The target is the SpoOB alpha-helical domain-containing protein from Planococcaceae.

Target sequence: MKTPMTVAQSLRHARHDFLNELQLIKMNLDLGRLDEVQAIIRTHGEAAVQMSRLSGLKMEKLEEWLLLSQWRYPEFRFHLSCQAVKAPVHLDGLYAETIEALIEAALEGTDPYEEYECFLTFSNEDSYFIAEIRLTGEWTEITVPETELEIVKACGPDGLNIAIRAQMEG

Starting minibinder: MSEFEQIIKLAEEIVKKLKEKGDKPSLSDLYNILEAQADIMARDPDLDESEKEAIKKLEDLVEVAENL

Co-folded model of the target and the binder:
Amino acid sequence: MKTPMTVAQSLRHARHDFLNELQLIKMNLDLGRLDEVQAIIRTHGEAAVQMSRLSGLKMEKLEEWLLLSQWRYPEFRFHLSCQAVKAPVHLDGLYAETIEALIEAALEGTDPYEEYECFLTFSNEDSYFIAEIRLTGEWTEITVPETELEIVKACGPDGLNIAIRAQMEG
Amino acid sequence: MSEFEQIIKLAEEIVKKLKEKGDKPSLSDLYNILEAQADIMARDPDLDESEKEAIKKLEDLVEVAENL
Repeated sequence: MKTPMTVAQSLRHARHDFLNELQLIKMNLDLGRLDEVQAIIRTHGEAAVQMSRLSGLKMEKLEEWLLLSQWRYPEFRFHLSCQAVKAPVHLDGLYAETIEALIEAALEGTDPYEEYECFLTFSNEDSYFIAEIRLTGEWTEITVPETELEIVKACGPDGLNIAIRAQMEG
Repeated sequence: MSEFEQIIKLAEEIVKKLKEKGDKPSLSDLYNILEAQADIMARDPDLDESEKEAIKKLEDLVEVAENL
């Protein structure tokens, strides 16, 4: 059973981490390490663009879950790619709950001495909104939550892929 | 000095230095970063008035840059 951080605790950690990153950028600027500054800012800027695209979908509960996920689930390093341009807002909470259930199920298979990569991709395919979760590495069976959303699970040599699908119009 | 105030001070200093160097691509990326962080900070349900004011300053920093 996992005891998650509260929203307030996660937001405090996010502030601490951001302050540290700004200090790192400032230090490299003061040392004249402009290539390092550009690399740091570029990497964080690309991540911010992905989150901004997600925010434009108006999936507020899903967005909040993703913003806090790296502090709530430190076992995983989350990578967001938002390719979707529209989303089924009426299913917002269901998507957030389904993704959370899958990540919590995956936690049961984690090794405390390892760090795991989790790639989250949101896309449109025809009239569907697809949330893909790719967990790299070797994974055993993960309990699929009971949900009204369609889940497709595929295991491969490069990891476990889980696609969560729904029609955008409901 | 609160973390909110330290973030604003550092953000302003970094923006100033990148402007002096003319590094427009880094400035553009930094503004995206600052806007995203302001959104995260604004989600705290327990913000006091000084914290809300700090977030507004961060948002203003981004808005001024976007109008240039």

All structures and effects on binding described here come from computation, not experiment.

The first variant takes the starting minibinder as its template and changes Glu3 to Leu and Lys17 to Tyr. Both sit in helix 1, forming salt bridges with target Arg15 and Asp30 respectively. Predicted binding is essentially unchanged, so the template stays. Leu3 lies against target Arg15, His16 and Leu19, and Tyr17 against Leu29, so nonpolar contact may offset the lost bridges.

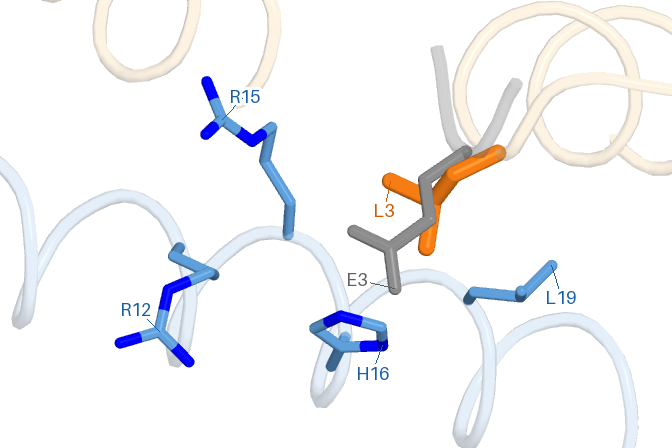
Glu3 to Leu near target Arg15, His16 and Leu19, with the old side chain gray, the new one orange and target residues blue. In every panel, a dashed line is a polar contact in that particular model; the text counts only contacts that most of the models share.

Next come Ile7 to Val and, in helix 2, Leu34 to Ala. Both original residues touch target Phe18, and Ile7 also meets target Leu19 and Leu22. Predicted binding is greatly reduced. Val7 keeps the same partners, but Ala34 has no stable contact. Trimming both side chains probably leaves this hydrophobic patch poorly covered.

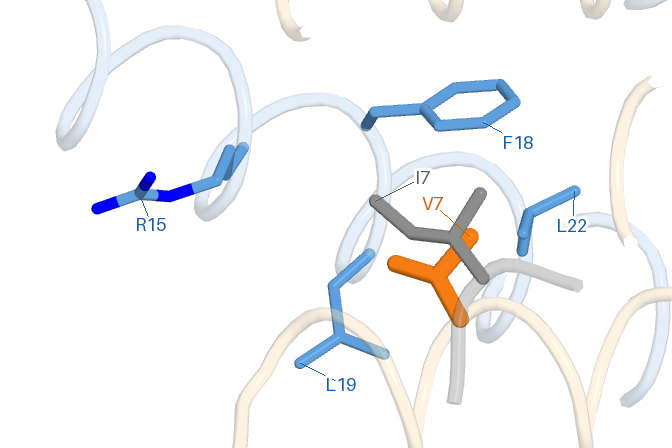
Ile7 to Val beside target Phe18, Leu19 and Leu22.

Glu3 to Asp is paired with Gln37 to Ile. Glu3 engages target Arg15, His16 and Leu19, while Gln37, in helix 2, rests on target Phe18. The variant is inferior by the score. Ile37 adds target Leu22, but Asp3 keeps only the hydrogen bond to target His16. The shorter acid's lost reach may outweigh the added packing.

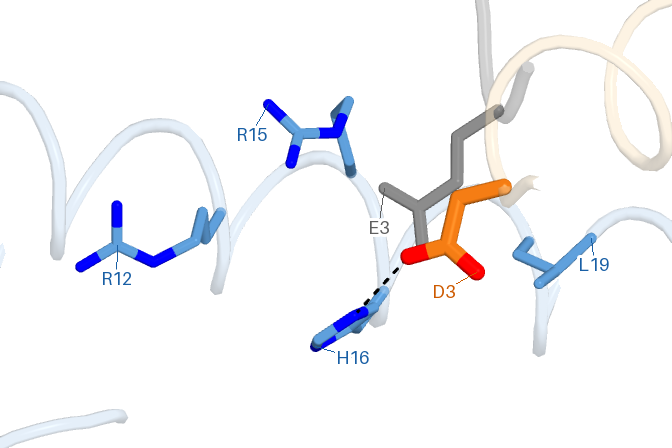
Glu3 to Asp with target Arg15, His16 and Leu19.

In helix 2, Asp39 to Lys accompanies Arg43 to Ile. Asp39 has no lasting target contact; Arg43 pairs with target Glu63 and touches Leu67. Predicted binding is improved, and this variant becomes the template. Lys39 takes over the salt bridge to target Glu63 and hydrogen-bonds to Ser55, while Ile43 settles among target Leu11, Glu64, Leu67 and Leu68. Together they seem to satisfy the acid while covering a leucine-rich patch.

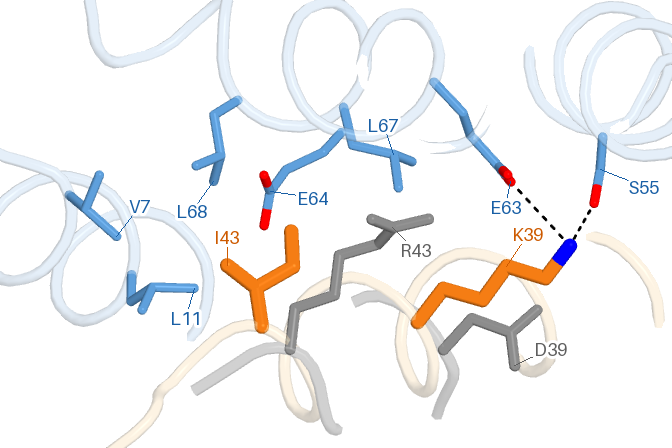
Arg43 to Ile and Asp39 to Lys among target Leu11, Ser55, Glu63, Leu67 and Leu68.

The next mutations are Asp29 to Asn and Gln37 to Tyr. Asp29, in helix 2, contacts target Ile41 and Gly45 and forms a salt bridge with Arg42; Gln37 touches target Phe18. The pair is predicted to be harmless, but is not adopted. Asn29 loses target Arg42, while Tyr37 adds target Leu22 and a hydrogen bond to Glu21, so gains and losses may cancel.

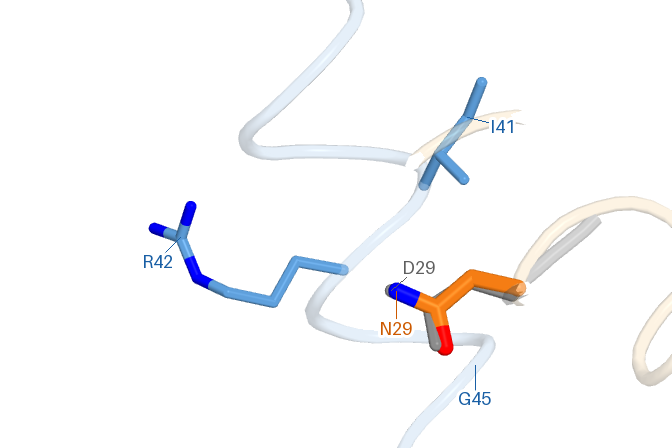
Asp29 to Asn near target Ile41, Arg42 and Gly45.

Asp29 to Val and Ile43 to Lys replace the partner of target Arg42 and the residue on the target's leucine patch. By the model, this variant is far less likely to bind. Val29 cannot form the salt bridge, and Lys43 only grazes target Leu11. Since the previous variant tolerates losing that bridge, a charge on the hydrophobic patch is the likelier cause, though it is not tested alone.

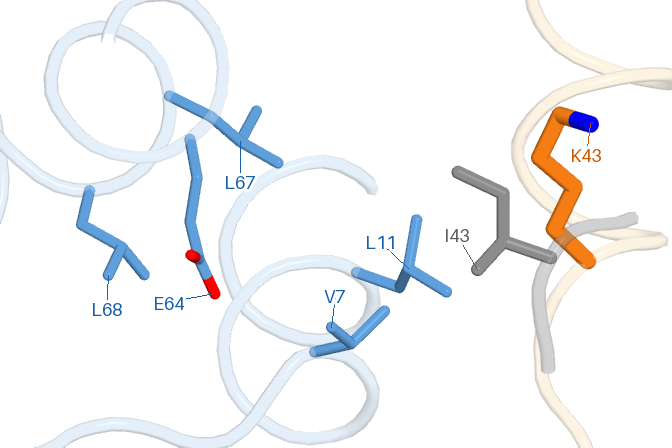
Ile43 to Lys with target Leu11, Glu64, Leu67 and Leu68.

Phe4 to Gly is combined with Ile33 to Leu. Phe4 leans on target Arg15, and Ile33 fits among target Phe18, Ile41, His44 and Gly45. The mutations are predicted to impair binding severely. Gly4 makes no steady contact, and Leu33 retains only target Phe18 and His44. The missing ring, glycine's poor helix propensity and leucine's different branching could all contribute.

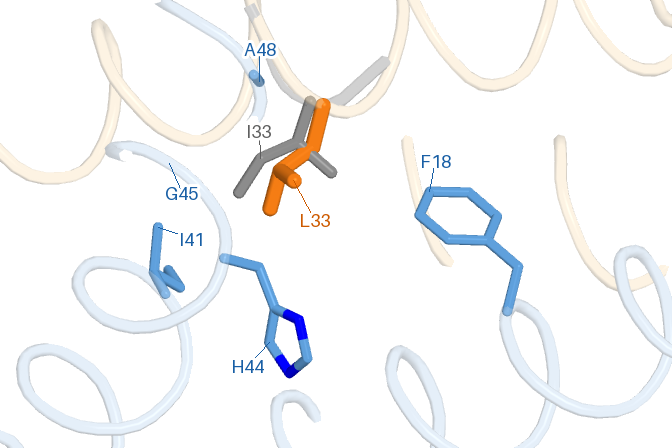
Ile33 to Leu amid target Phe18, Ile41, His44 and Gly45.

Another variant carries Leu18 to Met and Lys39 to His. Leu18, in helix 1, just brushes target Leu29, Val37 and Ile41, and Lys39 bonds with target Ser55 and Glu63. Predicted binding is reduced. Met18 sits more snugly against those hydrophobic residues, but His39 scarcely reaches lysine's partners. Histidine is shorter and mostly neutral, and the lost polar bonds probably cost more than methionine returns.

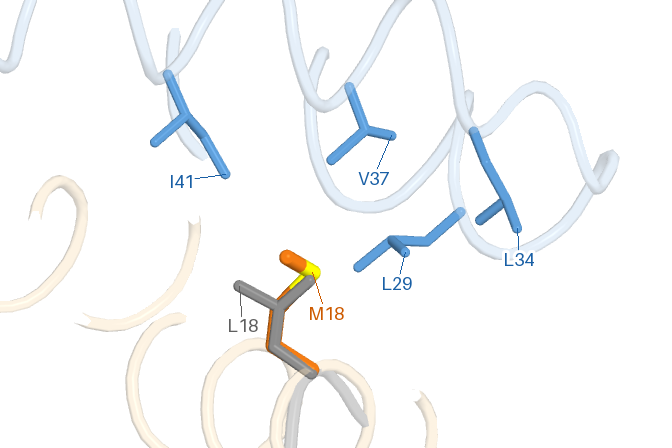
Leu18 to Met facing target Leu29, Val37 and Ile41.

Asp29 to Tyr and Ile43 to Met again alter the residues facing target Arg42 and the leucine patch. The result is superior by the score and becomes the template. Tyr29 gives up the salt bridge but spreads over target Ile41, Arg42, Gly45, Glu46 and Val49. Met43 keeps isoleucine's partners, and binder Lys39 now touches target Leu67. The ring's broader coverage is a plausible reason, although methionine may share the credit.

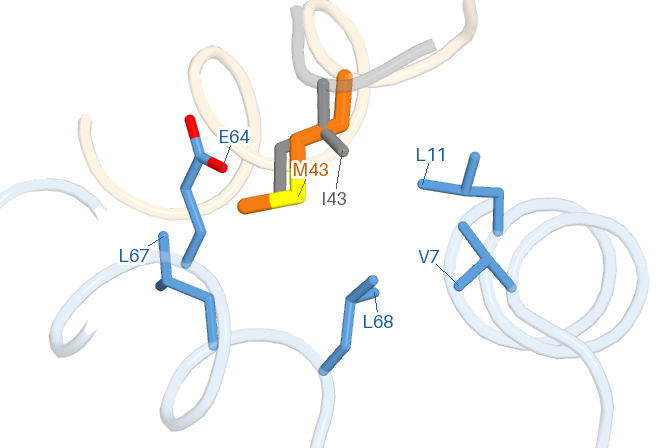
Ile43 to Met against target Leu11, Glu64, Leu67 and Leu68.

Tyr29 to Asp, at the ring spanning target Ile41 to Val49, comes with Met43 to Tyr on the leucine patch. Predicted binding is sharply reduced. Asp29 regains its salt bridge but loses target Glu46 and Val49, and Tyr43 misses target Leu11 and Leu68. Coverage shrinks at both sites, and a rigid ring may suit the patch less than a flexible aliphatic chain.

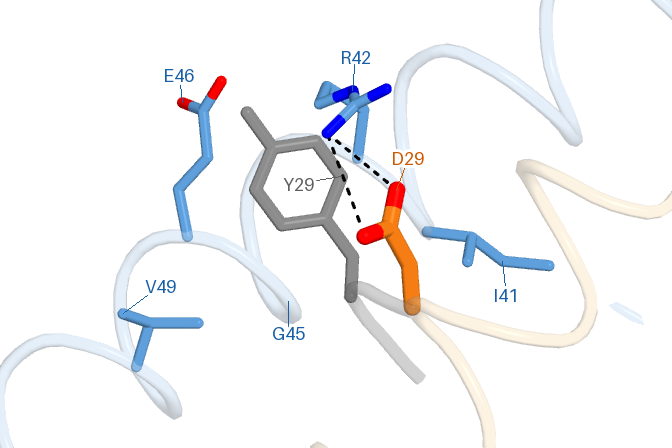
Tyr29 to Asp alongside target Ile41, Arg42, Gly45, Glu46 and Val49.

Midway along helix 2 come Asn32 to Glu and Ala36 to Val. Asn32 contacts target Ala48 and Val49, while Ala36 skims target Leu67. Predicted binding is about the same, and the template is kept. Glu32 holds only target Val49, while Val36 meets target Ala48 and Met51, suggesting an even trade of contacts.

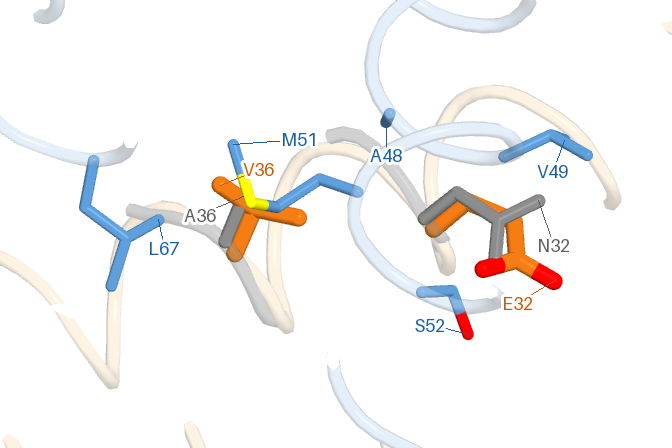
Asn32 to Glu and Ala36 to Val near target Ala48, Val49 and Met51.

Lys17 to Arg is then tried with Asn32 to Glu. Lys17 engages target Leu29 and Asp30, and Asn32 target Ala48 and Val49. The variant is about as likely to bind as the template, by the model, and is set aside. Arg17 keeps the salt bridge and hydrogen-bonds to the backbone of target Leu29; Glu32 adds a hydrogen bond to target Ser52. Such bonds may do little more than replace bonds to water.

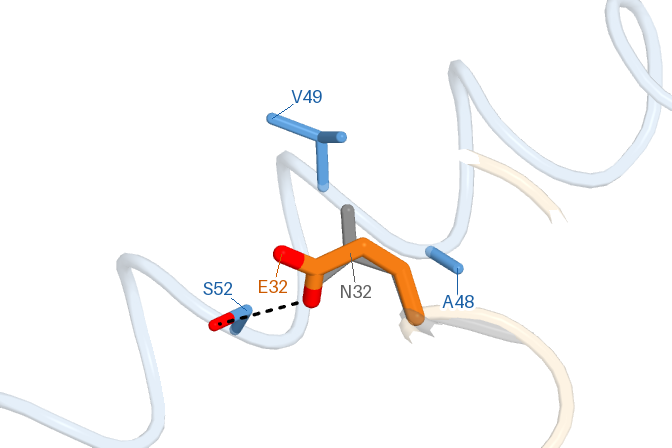
Asn32 to Glu beside target Ala48, Val49 and Ser52.

Met1 to Ser changes a terminal residue with no regular target contact, and Gln37 to His a neighbor of target Phe18. Predicted binding is effectively unchanged, as is the template. Ser1 stays free, and His37 adds target Trp71. Binder Met41 gains contact with target Phe18 as binder Ile33 loses it, so packing appears merely redistributed.

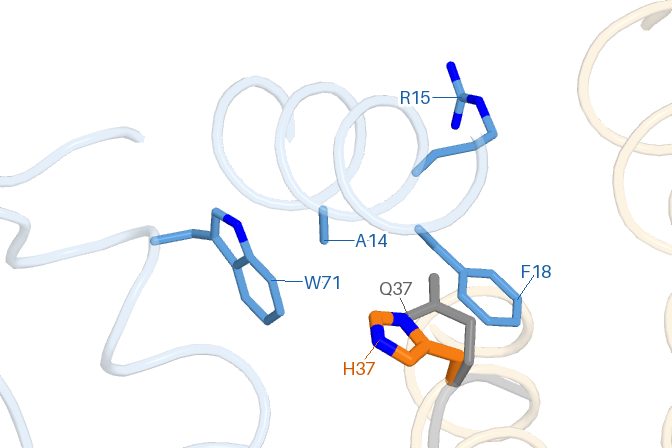
Gln37 to His with target Phe18 and Trp71.

Asn32 to Glu and Gln37 to His now appear together, replacing the amide on target Ala48 and Val49 and the one on target Phe18. The combination is predicted to be neutral and is not carried forward. The contacts with target Ser52 and Trp71 recur, suggesting that both positions tolerate change without much to gain from these additions.

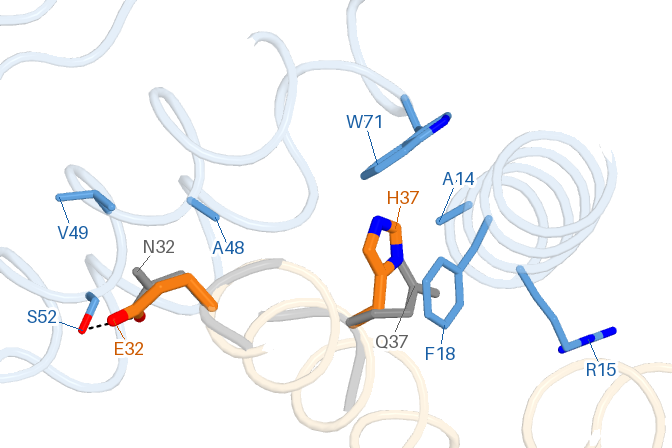
Asn32 to Glu and Gln37 to His near target Phe18, Val49, Ser52 and Trp71.

Glu3 to Leu returns with Tyr29 to Gln. Glu3 bonds with target Arg15 and His16, and Tyr29 lies along the target helix from Ile41 to Val49. The pair is predicted to be harmful. Leu3 touches both bonding partners without the polar bonds, and Gln29 reaches only target Gly45. Because Leu3 is tolerated in the first variant, losing the ring is the likelier explanation.

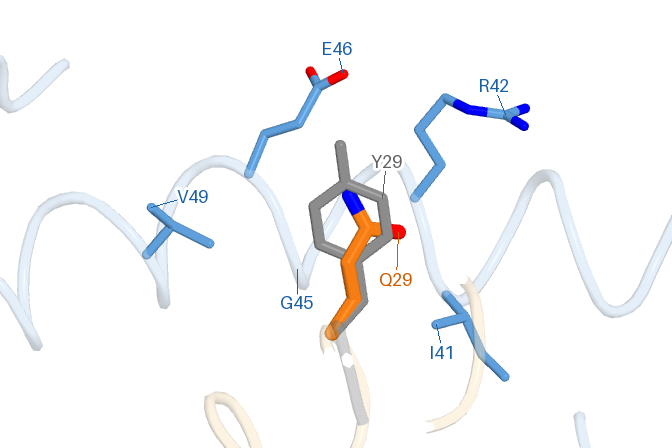
Tyr29 to Gln by target Ile41, Arg42, Gly45, Glu46 and Val49.

Ala11 to Leu, in helix 1, is joined by Ile40 to Ala, in helix 2. Ala11 hardly meets target Leu22, while Ile40 rests against target Leu67 and Trp71. Predicted binding is reduced. The new leucine reaches target Phe18 and Leu22, but Ala40 makes only glancing contact with target Leu11 and Leu67. Filling one site apparently fails to compensate for emptying the other, and binder Ile33 also loses target Ile41.

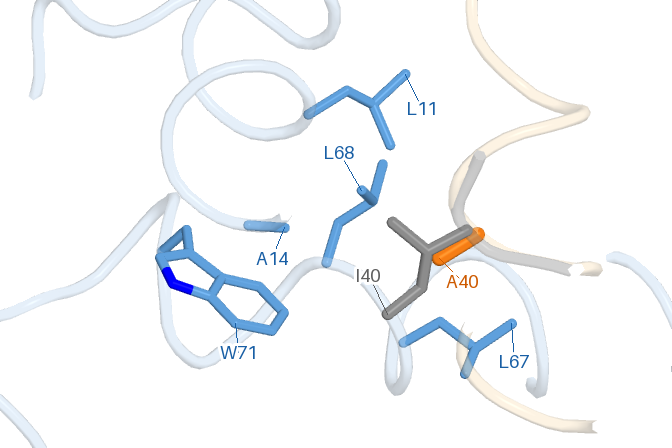
Ile40 to Ala opposite target Leu11, Leu67 and Trp71.

The best design overall carries Asp29 to Tyr, Asp39 to Lys and Arg43 to Met. It is far superior to the starting minibinder by the score, and its interface is predicted with confidence.

Final sequence: MSEFEQIIKLAEEIVKKLKEKGDKPSLSYLYNILEAQAKIMAMDPDLDESEKEAIKKLEDLVEVAENL

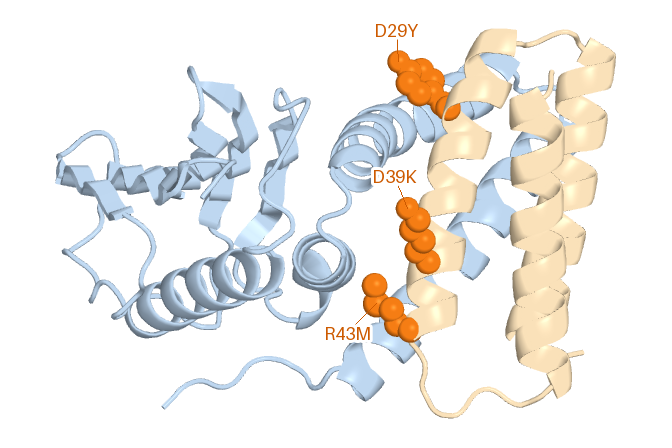
The final complex, with the target pale blue, the binder pale orange and side chains that differ from the start as orange spheres.

The predictions favor a binder that covers this target's hydrophobic helical surface with well-fitted side chains. Binder Ile7, Leu10, Ile14, Ile33 and Leu34 cover the region around target Phe18 and Leu22. Ile40 and a nonpolar Met or Ile at binder position 43 suit the patch around target Leu67. Binder position 29 does best with a broad tyrosine ring, and position 39 with a long positive side chain that reaches target Glu63 and Ser55. Binder positions 17, 32 and 37 appear permissive, and position 3 seems to accept Glu or Leu.

Since the mutations come in pairs, individual preferences remain inferences. With that caution, the predictions argue against shrinking binder positions 3, 4, 7, 34 or 40, and against Gln at 29, Leu at 33, His at 39, and Lys or Tyr at 43.